# Shaping a minibinder against a carboxymuconolactone decarboxylase family protein

An arginine projects from a helix of the target, close to a second arginine and a stretch of small alanine and glycine residues. This mix of positive charge and low, nonpolar surface marks the site on a carboxymuconolactone decarboxylase family protein from Actinomycetota. The binder is a helical miniprotein of 65 residues. All structures and binding effects described here are computed predictions, and none is measured.

Target sequence: MTAIRPLDFDQLDAGLRAAVSARYERLGYLGDFYRHLAHQPHALIAFDTFTEACKAALGPPLAETIALTVASALDNAYERHQHERLAVRYGLGREWVADVERLDPDAADTLLDDTQRAVQRFALSALDVQTTTSATRLDDVVRVSDEPTAAAVALLTGRFVAHALISRALRLQPAVPSIFEDGFDGS

Starting binder: MEMSEKLKEFLREEVSEYNLSPEEKERVEAEVIASFEAFTEVTGVEDEDFLKIYILRQIELALIY

A model of the two together, with the target as the first chain:
């Protein structure tokens, strides 16, 4: 029902089509984020490359802290469900995912470590555009880690915000259930 | 282009970080190799740092769905 019509596999730019062909053969479908944004194949490939460069600099626990924080705070079920499943496949655990999604980095009983907590505080503060506390929270991330890590945290936070805004505008629905709906444990 | 043995080792190491059955590991690796070879054939991309990042994304996509 959006004016940006989703493209089918055969309509994709050749490079993008090649990238997704094996997965499409297995599933019989493409992700809707891809289908709608494939009208800009180079920008979409750049978005993916940018995302993975930031995640590689952070490693899975910090990347998933950001992903789940932003997706939960902005009600982006499309990515929240996907990243819940990815986190469990990494072995981070369902209880850790629940703690990230609680959005309470100061809880006394949280499973998040000190760096994950600082990163979540930054991500939450960045979403509150009415204040300037995000600068202080980013300084805190440098303090518990280093400048390259904090730069990747800032970049990746912005990336998940962009996906959430786009997904809302496109009215995307999650392609997979939440791990808390179907009991997915990574296997 | 064929994925080099160096990049195949990288792929295997990265997939091993996930809690996957042997059957799932084989599926993910095959899917990523197929995607890589099709993509590099069409685009001509040869930059190893870019291709490692590409492999990481393809692993994730193979696991999300």
């Amino acid at each position: 029902m959006t004016a940006i019509r989703p493209l089918d596999f055969d309509q994709l730019d050749a490079g993008l089509r090649a990238a997704v062909s094996a997965r499409y053969e297995r599933l019989g479908y493409l992700g809707d984020f891809y289908r709608h944004l494939a009208h800009q194949p180079h920008a979409l490939i750049a978005f993916d490359t940018f995302t993975e460069a930031c995640k590689a600099a952070l490693g899975p626990p910090l990347a998933e802290t950001i992903a789940l924080t932003v997706a939960s705070a902005l009600d982006n079920a499309y990515e929240r469900h996907q990243h819940e499943r990815l986190a469990v496949r990494y072995g981070l655990g369902r209880e850790w995912v629940a703690d990230v999604e609680r959005l309470d980095p100061d809880a006394a009983d949280t499973l998040l470590d000190d760096t994950q907590r600082a990163v979540q505080r930054f991500a939450l503060s960045a979403l509150d555009v009415q204040t300037t506390t995000s600068a202080t929270r980013l300084d805190d991330v440098v303090r518990v880690s280093d400048e390259p890590t904090a730069a990747a945290v800032a970049l990746l936070t912005g990336r998940f915000v962009a996906h959430a805004l786009i997904s809302r505008a496109l009215r995307l629905q999650p392609a997979v259930p939440s791990i808390f709906e179907d009991g997915f444990d990574g296997s | 282009m064929e994925m080099s043995e160096k990049l195949k080792e990288f792929l295997r190491e990265e997939v091993s970080e996930y809690n996957l059955s042997p059957e799932e590991k084989e599926r993910v690796e095959a899917e990523v190799i197929a995607s890589f070879e099709a993509f590099t054939e069409v685009t001509g991309v040869e930059d190893e740092d870019f291709l490692k990042i590409y492999i990481l994304r393809q692993i994730e996509l193979a696991l999300i769905y």

Each step makes one change to the parent, meaning the best design so far.

## The arginine-bearing helix and the binder's C-terminus

Step 1. The binder's Glu31 lies against the target's Ala22 and Arg23 and forms a salt bridge with its Arg26. What happens with isoleucine in place of Glu31?

Result: The change is predicted to impair binding severely and is dropped. The binder can no longer be placed reliably on the target. Isoleucine cannot pair with an arginine, so the missing negative charge is a likely cause.

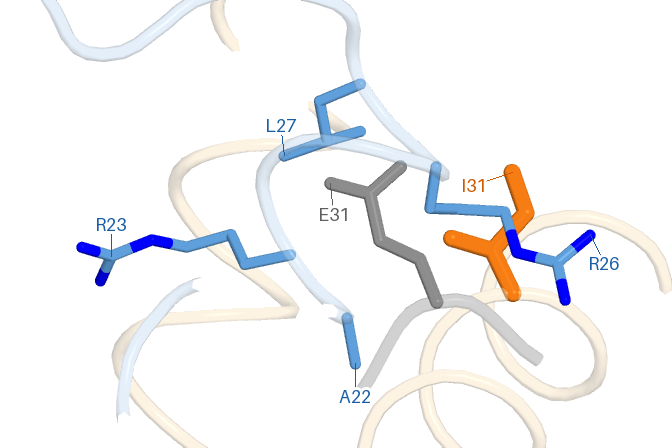
Isoleucine (orange) in place of Glu31 (gray), with the target's Ala22, Arg23, Arg26 and Leu27 in blue. Each close-up shows one of several predicted models, with close polar atoms joined by dashes; only those that persist from model to model count as bonds in the text.

Step 2. The binder's terminal Tyr65 touches the target's Leu27, Tyr29 and Gly31 and hydrogen-bonds to its Tyr78 and Gln82. How does tryptophan in place of Tyr65 fare?

Result: It is about level by the score, and tyrosine stays. Tryptophan gives up those hydrogen bonds and rests against the target's Arg23, Leu30 and Gly31, while the binder's Glu31 gains a hydrogen bond to the Arg23 backbone. Gains and losses may roughly cancel.

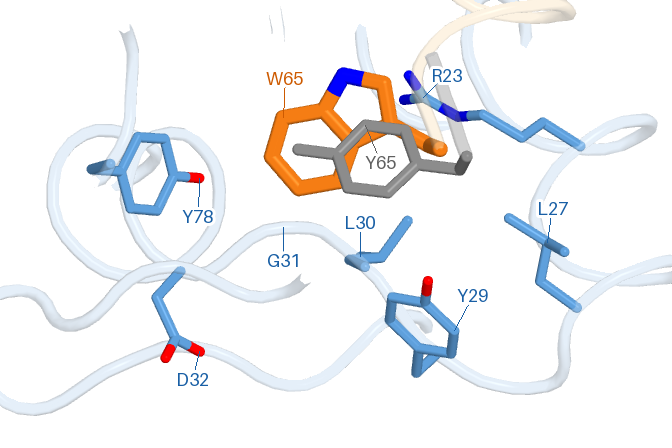
Tryptophan in place of Tyr65, near the target's Arg23, Leu27, Tyr29, Leu30, Gly31 and Tyr78.

## The nonpolar face

Step 3. Ile53, in the binder's third helix, meets the target's Thr49, Glu52 and Ala53. What does leucine in place of Ile53 do?

Result: This design is far superior by the score and becomes the parent. Leucine meets the same residues, and the binder's Phe50 now also reaches the target's Ile45. Leucine branches farther from the backbone and suits a helix better, which may let this face settle more snugly.

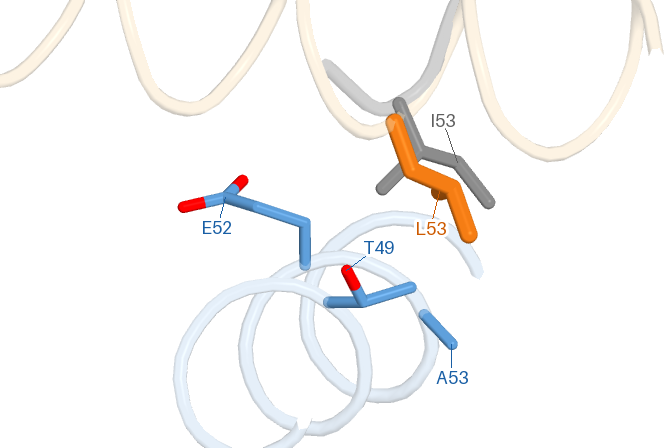
Leucine in place of Ile53, beside the target's Thr49, Glu52 and Ala53.

Step 4. Ala38, in the binder's second helix, touches the target's Ala18. What follows from isoleucine in place of Ala38?

Result: It is predicted to impair binding, so alanine stays. The larger side chain still touches only Ala18. Its branch next to the backbone may fit awkwardly at this helical position.

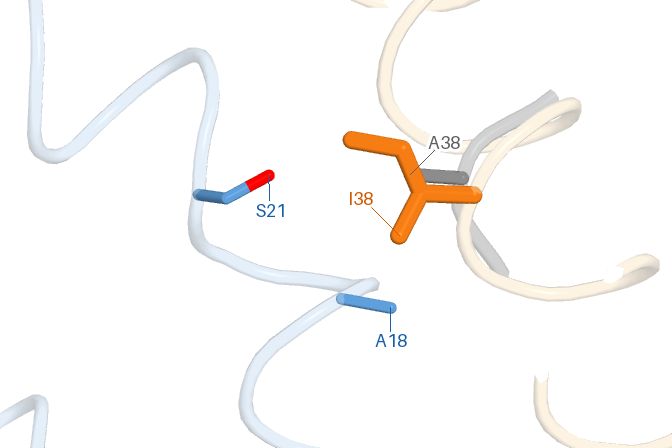
Isoleucine in place of Ala38, beside the target's Ala18 and Ser21.

Step 5. Phe50, in the binder's third helix, covers the target's Ile45 and Thr49. How does valine in place of Phe50 compare?

Result: The variant is inferior by the score and is set aside. Valine keeps no consistent contact with the target, probably because it is too short to span the gap the ring fills.

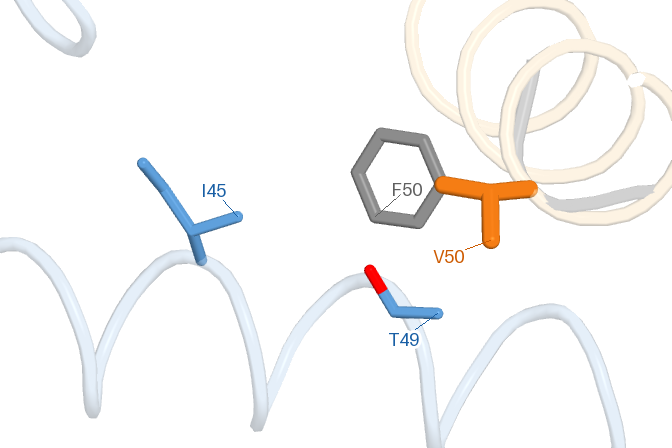
Valine in place of Phe50, with the target's Ile45 and Thr49.

Step 6. Phe39, in the binder's second helix, rests on the target's Gly15. What is the effect of leucine in place of Phe39?

Result: The change is predicted to impair binding greatly, and the parent stands. No dependable arrangement of the complex emerges. Glycine leaves the target's backbone exposed, and a broad, flat ring may cover it in a way that leucine cannot.

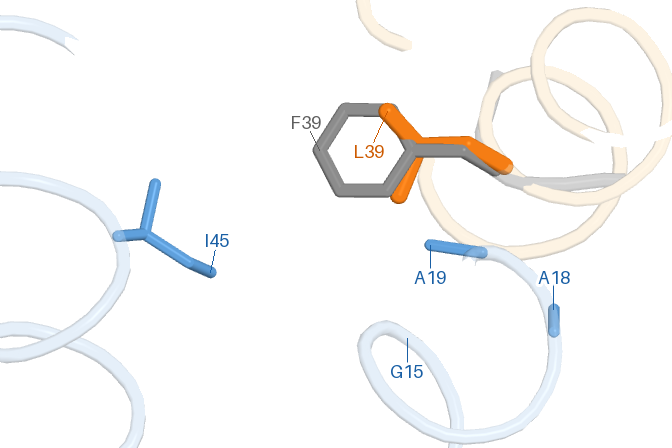
Leucine in place of Phe39, with the target's Gly15, Ala18, Ala19 and Ile45.

## Around the target's Arg23 and Arg26

Step 7. Ala62, late in the binder's third helix, just grazes the target's Arg26. What comes of glutamine in place of Ala62?

Result: It is far inferior by the score and is not kept. Glutamine hydrogen-bonds to Arg26, but the target's Arg23 loses its contact with the binder's Glu31 and its hydrogen bond with the binder's Gln58. The new bond seems to come at the expense of the surrounding network.

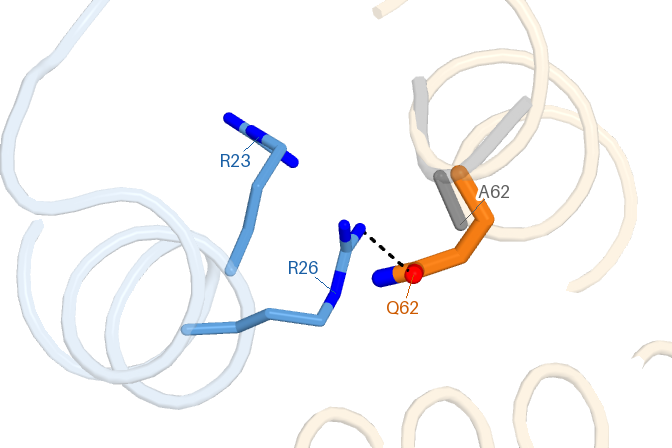
Glutamine in place of Ala62, near the target's Arg23 and Arg26.

Step 8. Arg27, in the binder's second helix, touches the target's Arg26 and is also near the like charge of its Arg89. What happens with aspartate in place of Arg27?

Result: Predicted binding is essentially unchanged, and arginine stays. Aspartate makes no lasting target contact. The binder's Tyr65 gains contact with the target's Arg23, while the binder's Glu24 loses its salt bridge to Arg89. Lost contacts may offset any relief from repulsion.

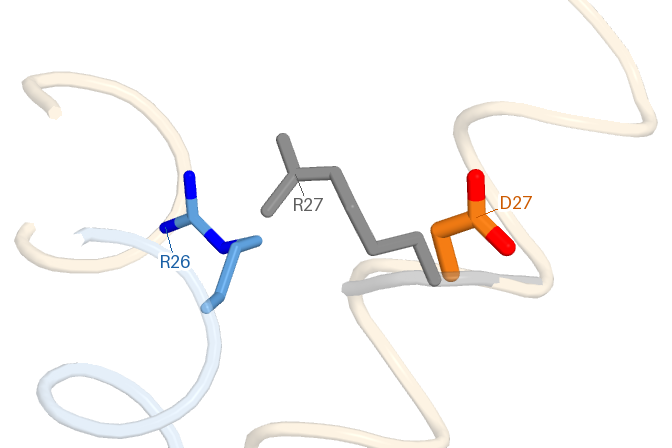
Aspartate in place of Arg27, with the target's Arg26.

Step 9. The binder's Glu31 still touches the target's Ala22 and Arg23 and pairs with its Arg26. How does tyrosine in place of Glu31 fare?

Result: By the score it is far inferior, so glutamate remains. Tyrosine leans on Arg26 but loses the other contacts. A ring against the arginine appears to be a poor substitute for a salt bridge.

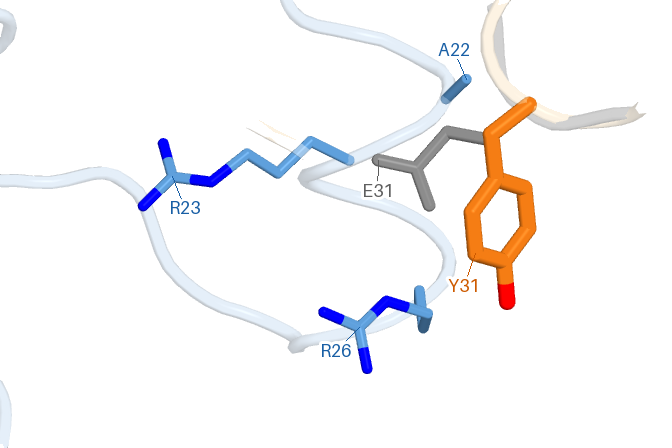
Tyrosine in place of Glu31, with the target's Ala22, Arg23 and Arg26.

Step 10. Gln58, in the binder's third helix, hydrogen-bonds to the target's Arg23. What does lysine in place of Gln58 do?

Result: It is predicted to impair binding sharply and is discarded. Lysine touches the target's Ala19, and the binder's Tyr65 gains contacts with the target's Arg23 and Arg26. However, a positive charge now sits beside Arg23 instead of a hydrogen-bond partner, which probably outweighs those gains.

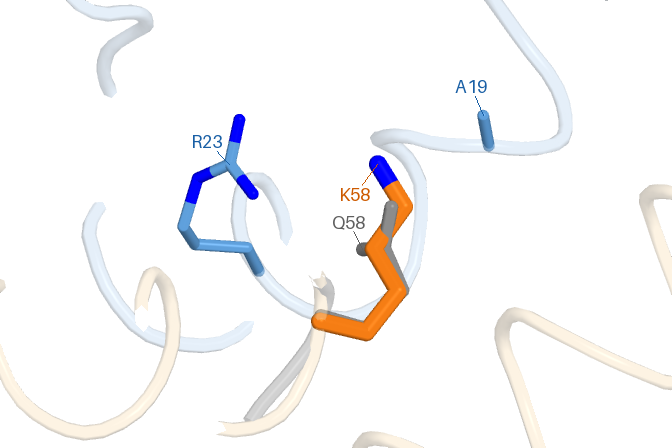
Lysine in place of Gln58, near the target's Ala19 and Arg23.

## Over the target's Ala19

Step 11. Tyr54, in the binder's third helix, lies against the target's Ala19. What follows from lysine in place of Tyr54?

Result: The design is inferior by the score, and the parent stands. Lysine finds no stable contact with the target. A flexible, charged chain is probably a poor cover for alanine's methyl group.

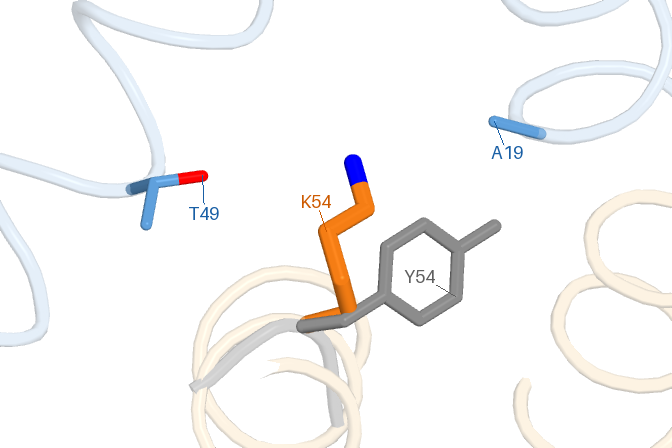
Lysine in place of Tyr54, with the target's Ala19 and Thr49.

Step 12. At that same contact with the target's Ala19, what follows from phenylalanine in place of Tyr54?

Result: The change is predicted to improve binding and is carried forward. The ring still touches Ala19, and the binder's Tyr65 gains a backbone hydrogen bond to the target's Arg26. This spot seems to prefer a nonpolar ring, perhaps because tyrosine's hydroxyl is costly to shield from water.

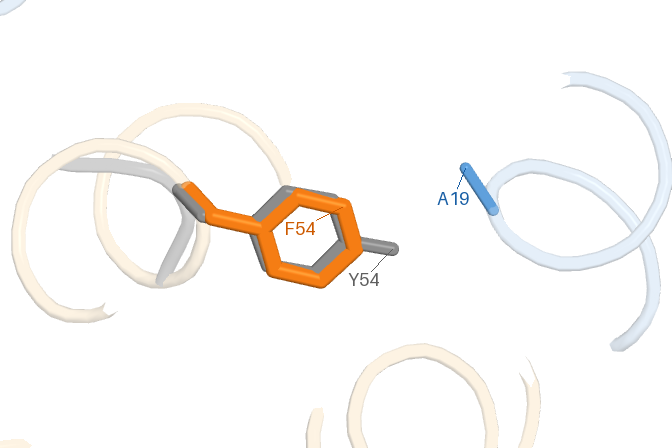
Phenylalanine in place of Tyr54, beside the target's Ala19.

## The binder's first and second helices

Step 13. Glu17, in the binder's first helix, rests against the target's Tyr90. How does lysine in place of Glu17 compare?

Result: The two are about even by the score, and glutamate stays. Lysine only brushes Tyr90. Tolerance of a reversed charge suggests that this position contributes little.

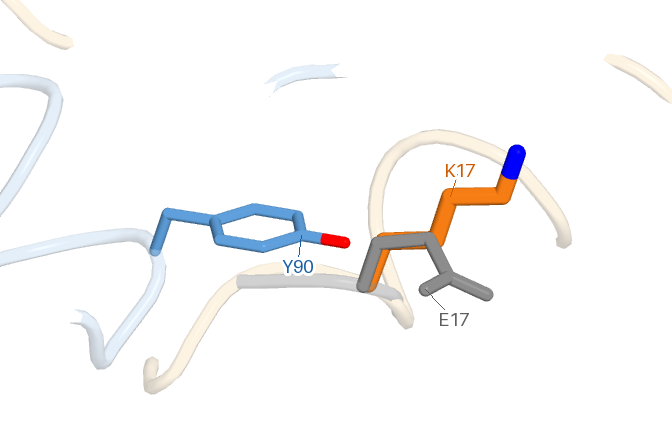
Lysine in place of Glu17, near the target's Tyr90.

Step 14. The binder's Glu31 keeps its salt bridge to the target's Arg26 and its contacts with Ala22 and Arg23. What is the effect of glutamine in place of Glu31?

Result: It is predicted to impair binding greatly and is dropped. Glutamine touches the same residues and hydrogen-bonds to Arg26, but the binder's Gln58 and Tyr65 lose their hydrogen bonds to Arg23 and Arg26, respectively. Because glutamine nearly matches glutamate in shape, the comparison points to the charge itself.

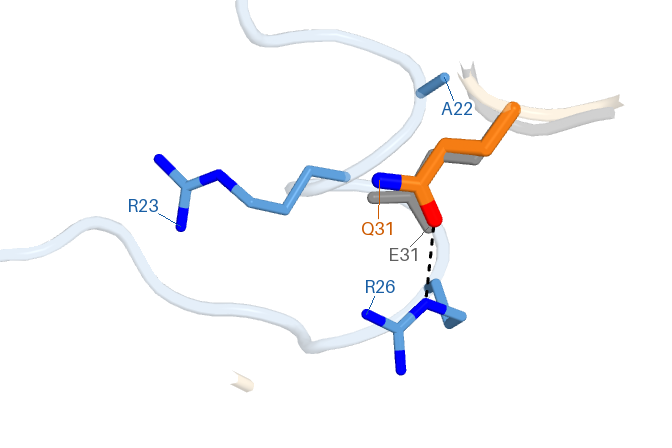
Glutamine in place of Glu31, with the target's Ala22, Arg23 and Arg26.

Step 15. Given those same parent contacts with the target's Ala22, Arg23 and Arg26, what does methionine in place of Glu31 do?

Result: This design is also far inferior by the score, and glutamate remains. Methionine touches both arginines without a salt bridge. The binder's Ser35 loses its hydrogen bond to the target's Ala19 backbone, and the binder's Gln58 loses its bond to Arg23. The charge pair may help hold these neighbors in position.

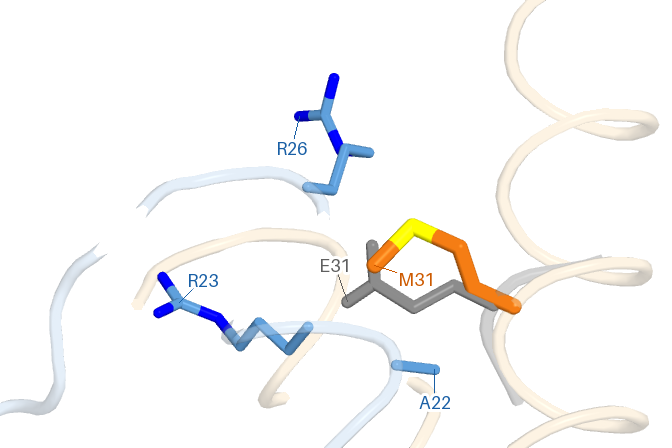
Methionine in place of Glu31, with the target's Ala22, Arg23 and Arg26.

Step 16. The binder's Ala38 still meets the target's Ala18. What comes of leucine in place of Ala38?

Result: Predicted binding hardly moves, so alanine stays. Leucine touches Ala18, and the binder's Arg57 gains a salt bridge to the target's Glu52 while nearing its Lys55. Since leucine is tolerated, isoleucine's penalty here probably reflects shape more than size.

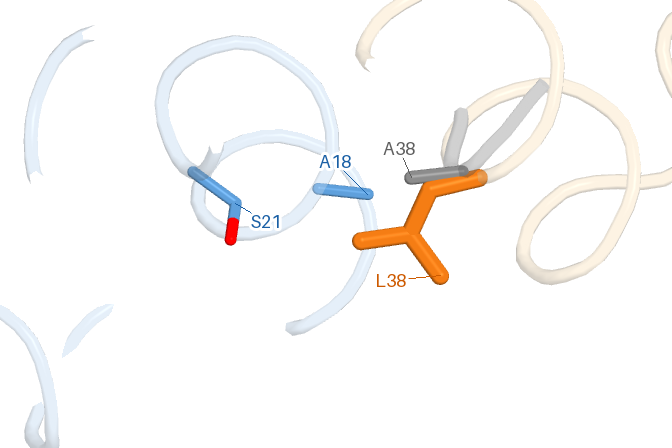
Leucine in place of Ala38, beside the target's Ala18 and Ser21.

## Around the target's Glu52 and Lys55

Step 17. Glu60, in the binder's third helix, forms a salt bridge with the target's Lys55, touches its Leu86 and lies near the like charge of its Glu52. What happens with leucine in place of Glu60?

Result: It is about level by the score and is not adopted. Leucine keeps only the Leu86 contact. The binder's Arg57 pairs with Glu52 and nears Lys55, while the binder's Ala62 loses a backbone hydrogen bond to the target's Arg26. Removing both an attraction and a repulsion may leave little net effect.

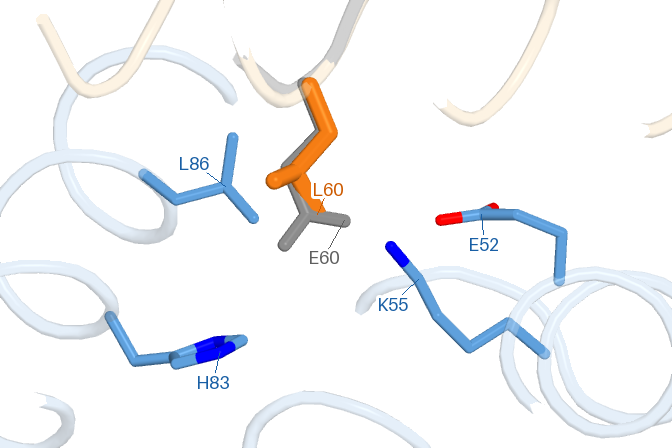
Leucine in place of Glu60, with the target's Glu52, Lys55, His83 and Leu86.

Step 18. With the parent's glutamate still among the target's Glu52, Lys55 and Leu86, what happens with histidine in place of Glu60?

Result: The design is superior by the score and becomes the parent. Histidine hydrogen-bonds to Lys55 and gives up the Leu86 contact. The binder's Arg57 again pairs with Glu52 near Lys55, and the binder's Ala62 and Tyr65 lose backbone hydrogen bonds to the target's Arg26. The Arg57 pairing also appears with leucine, so it cannot alone explain the gain. Histidine probably relieves the repulsion while keeping a polar link to Lys55.

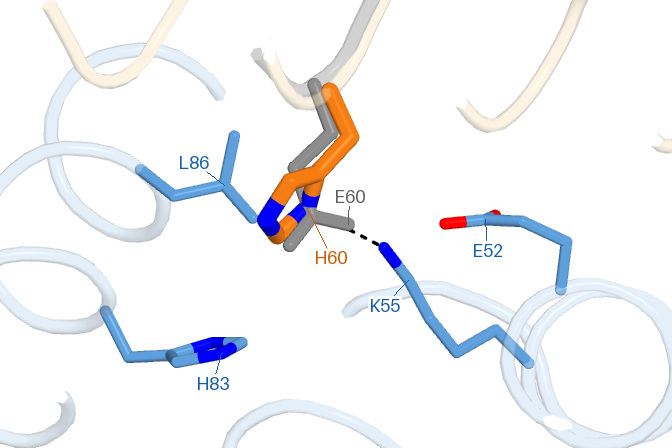
Histidine in place of Glu60, with the target's Glu52, Lys55, His83 and Leu86.

## The whole interface

The best design carries leucine in place of Ile53, phenylalanine in place of Tyr54 and histidine in place of Glu60. It is far superior to the start by the score, and its interface is predicted with confidence.

Final binder: MEMSEKLKEFLREEVSEYNLSPEEKERVEAEVIASFEAFTEVTGVEDEDFLKLFILRQIHLALIY

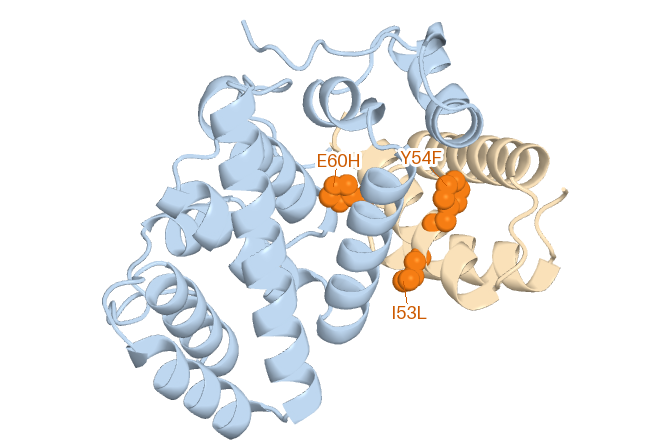
The final complex, with the target pale blue, the binder pale orange and the side chains that differ from the start as orange spheres.

The predictions favor a binder that meets the target's Arg26 with a negative charge at position 31 and its Arg23 with a neutral hydrogen-bond partner at 58. On the nonpolar face they favor phenylalanine at binder positions 39, 50 and 54, with leucine at 53. Histidine at 60 suits the mixed charges of the target's Glu52 and Lys55. Binder positions 17, 27 and 65 each tolerate the one alternative tried. The binder's Tyr18, Glu24 and Arg57 also make modelled contacts, but no step changes them.

The predictions argue against removing the charge at binder position 31, putting lysine at 54 or 58, and trading the rings at 39 or 50 for smaller aliphatic side chains. They also favor alanine over glutamine at 62, and alanine or leucine over isoleucine at 38.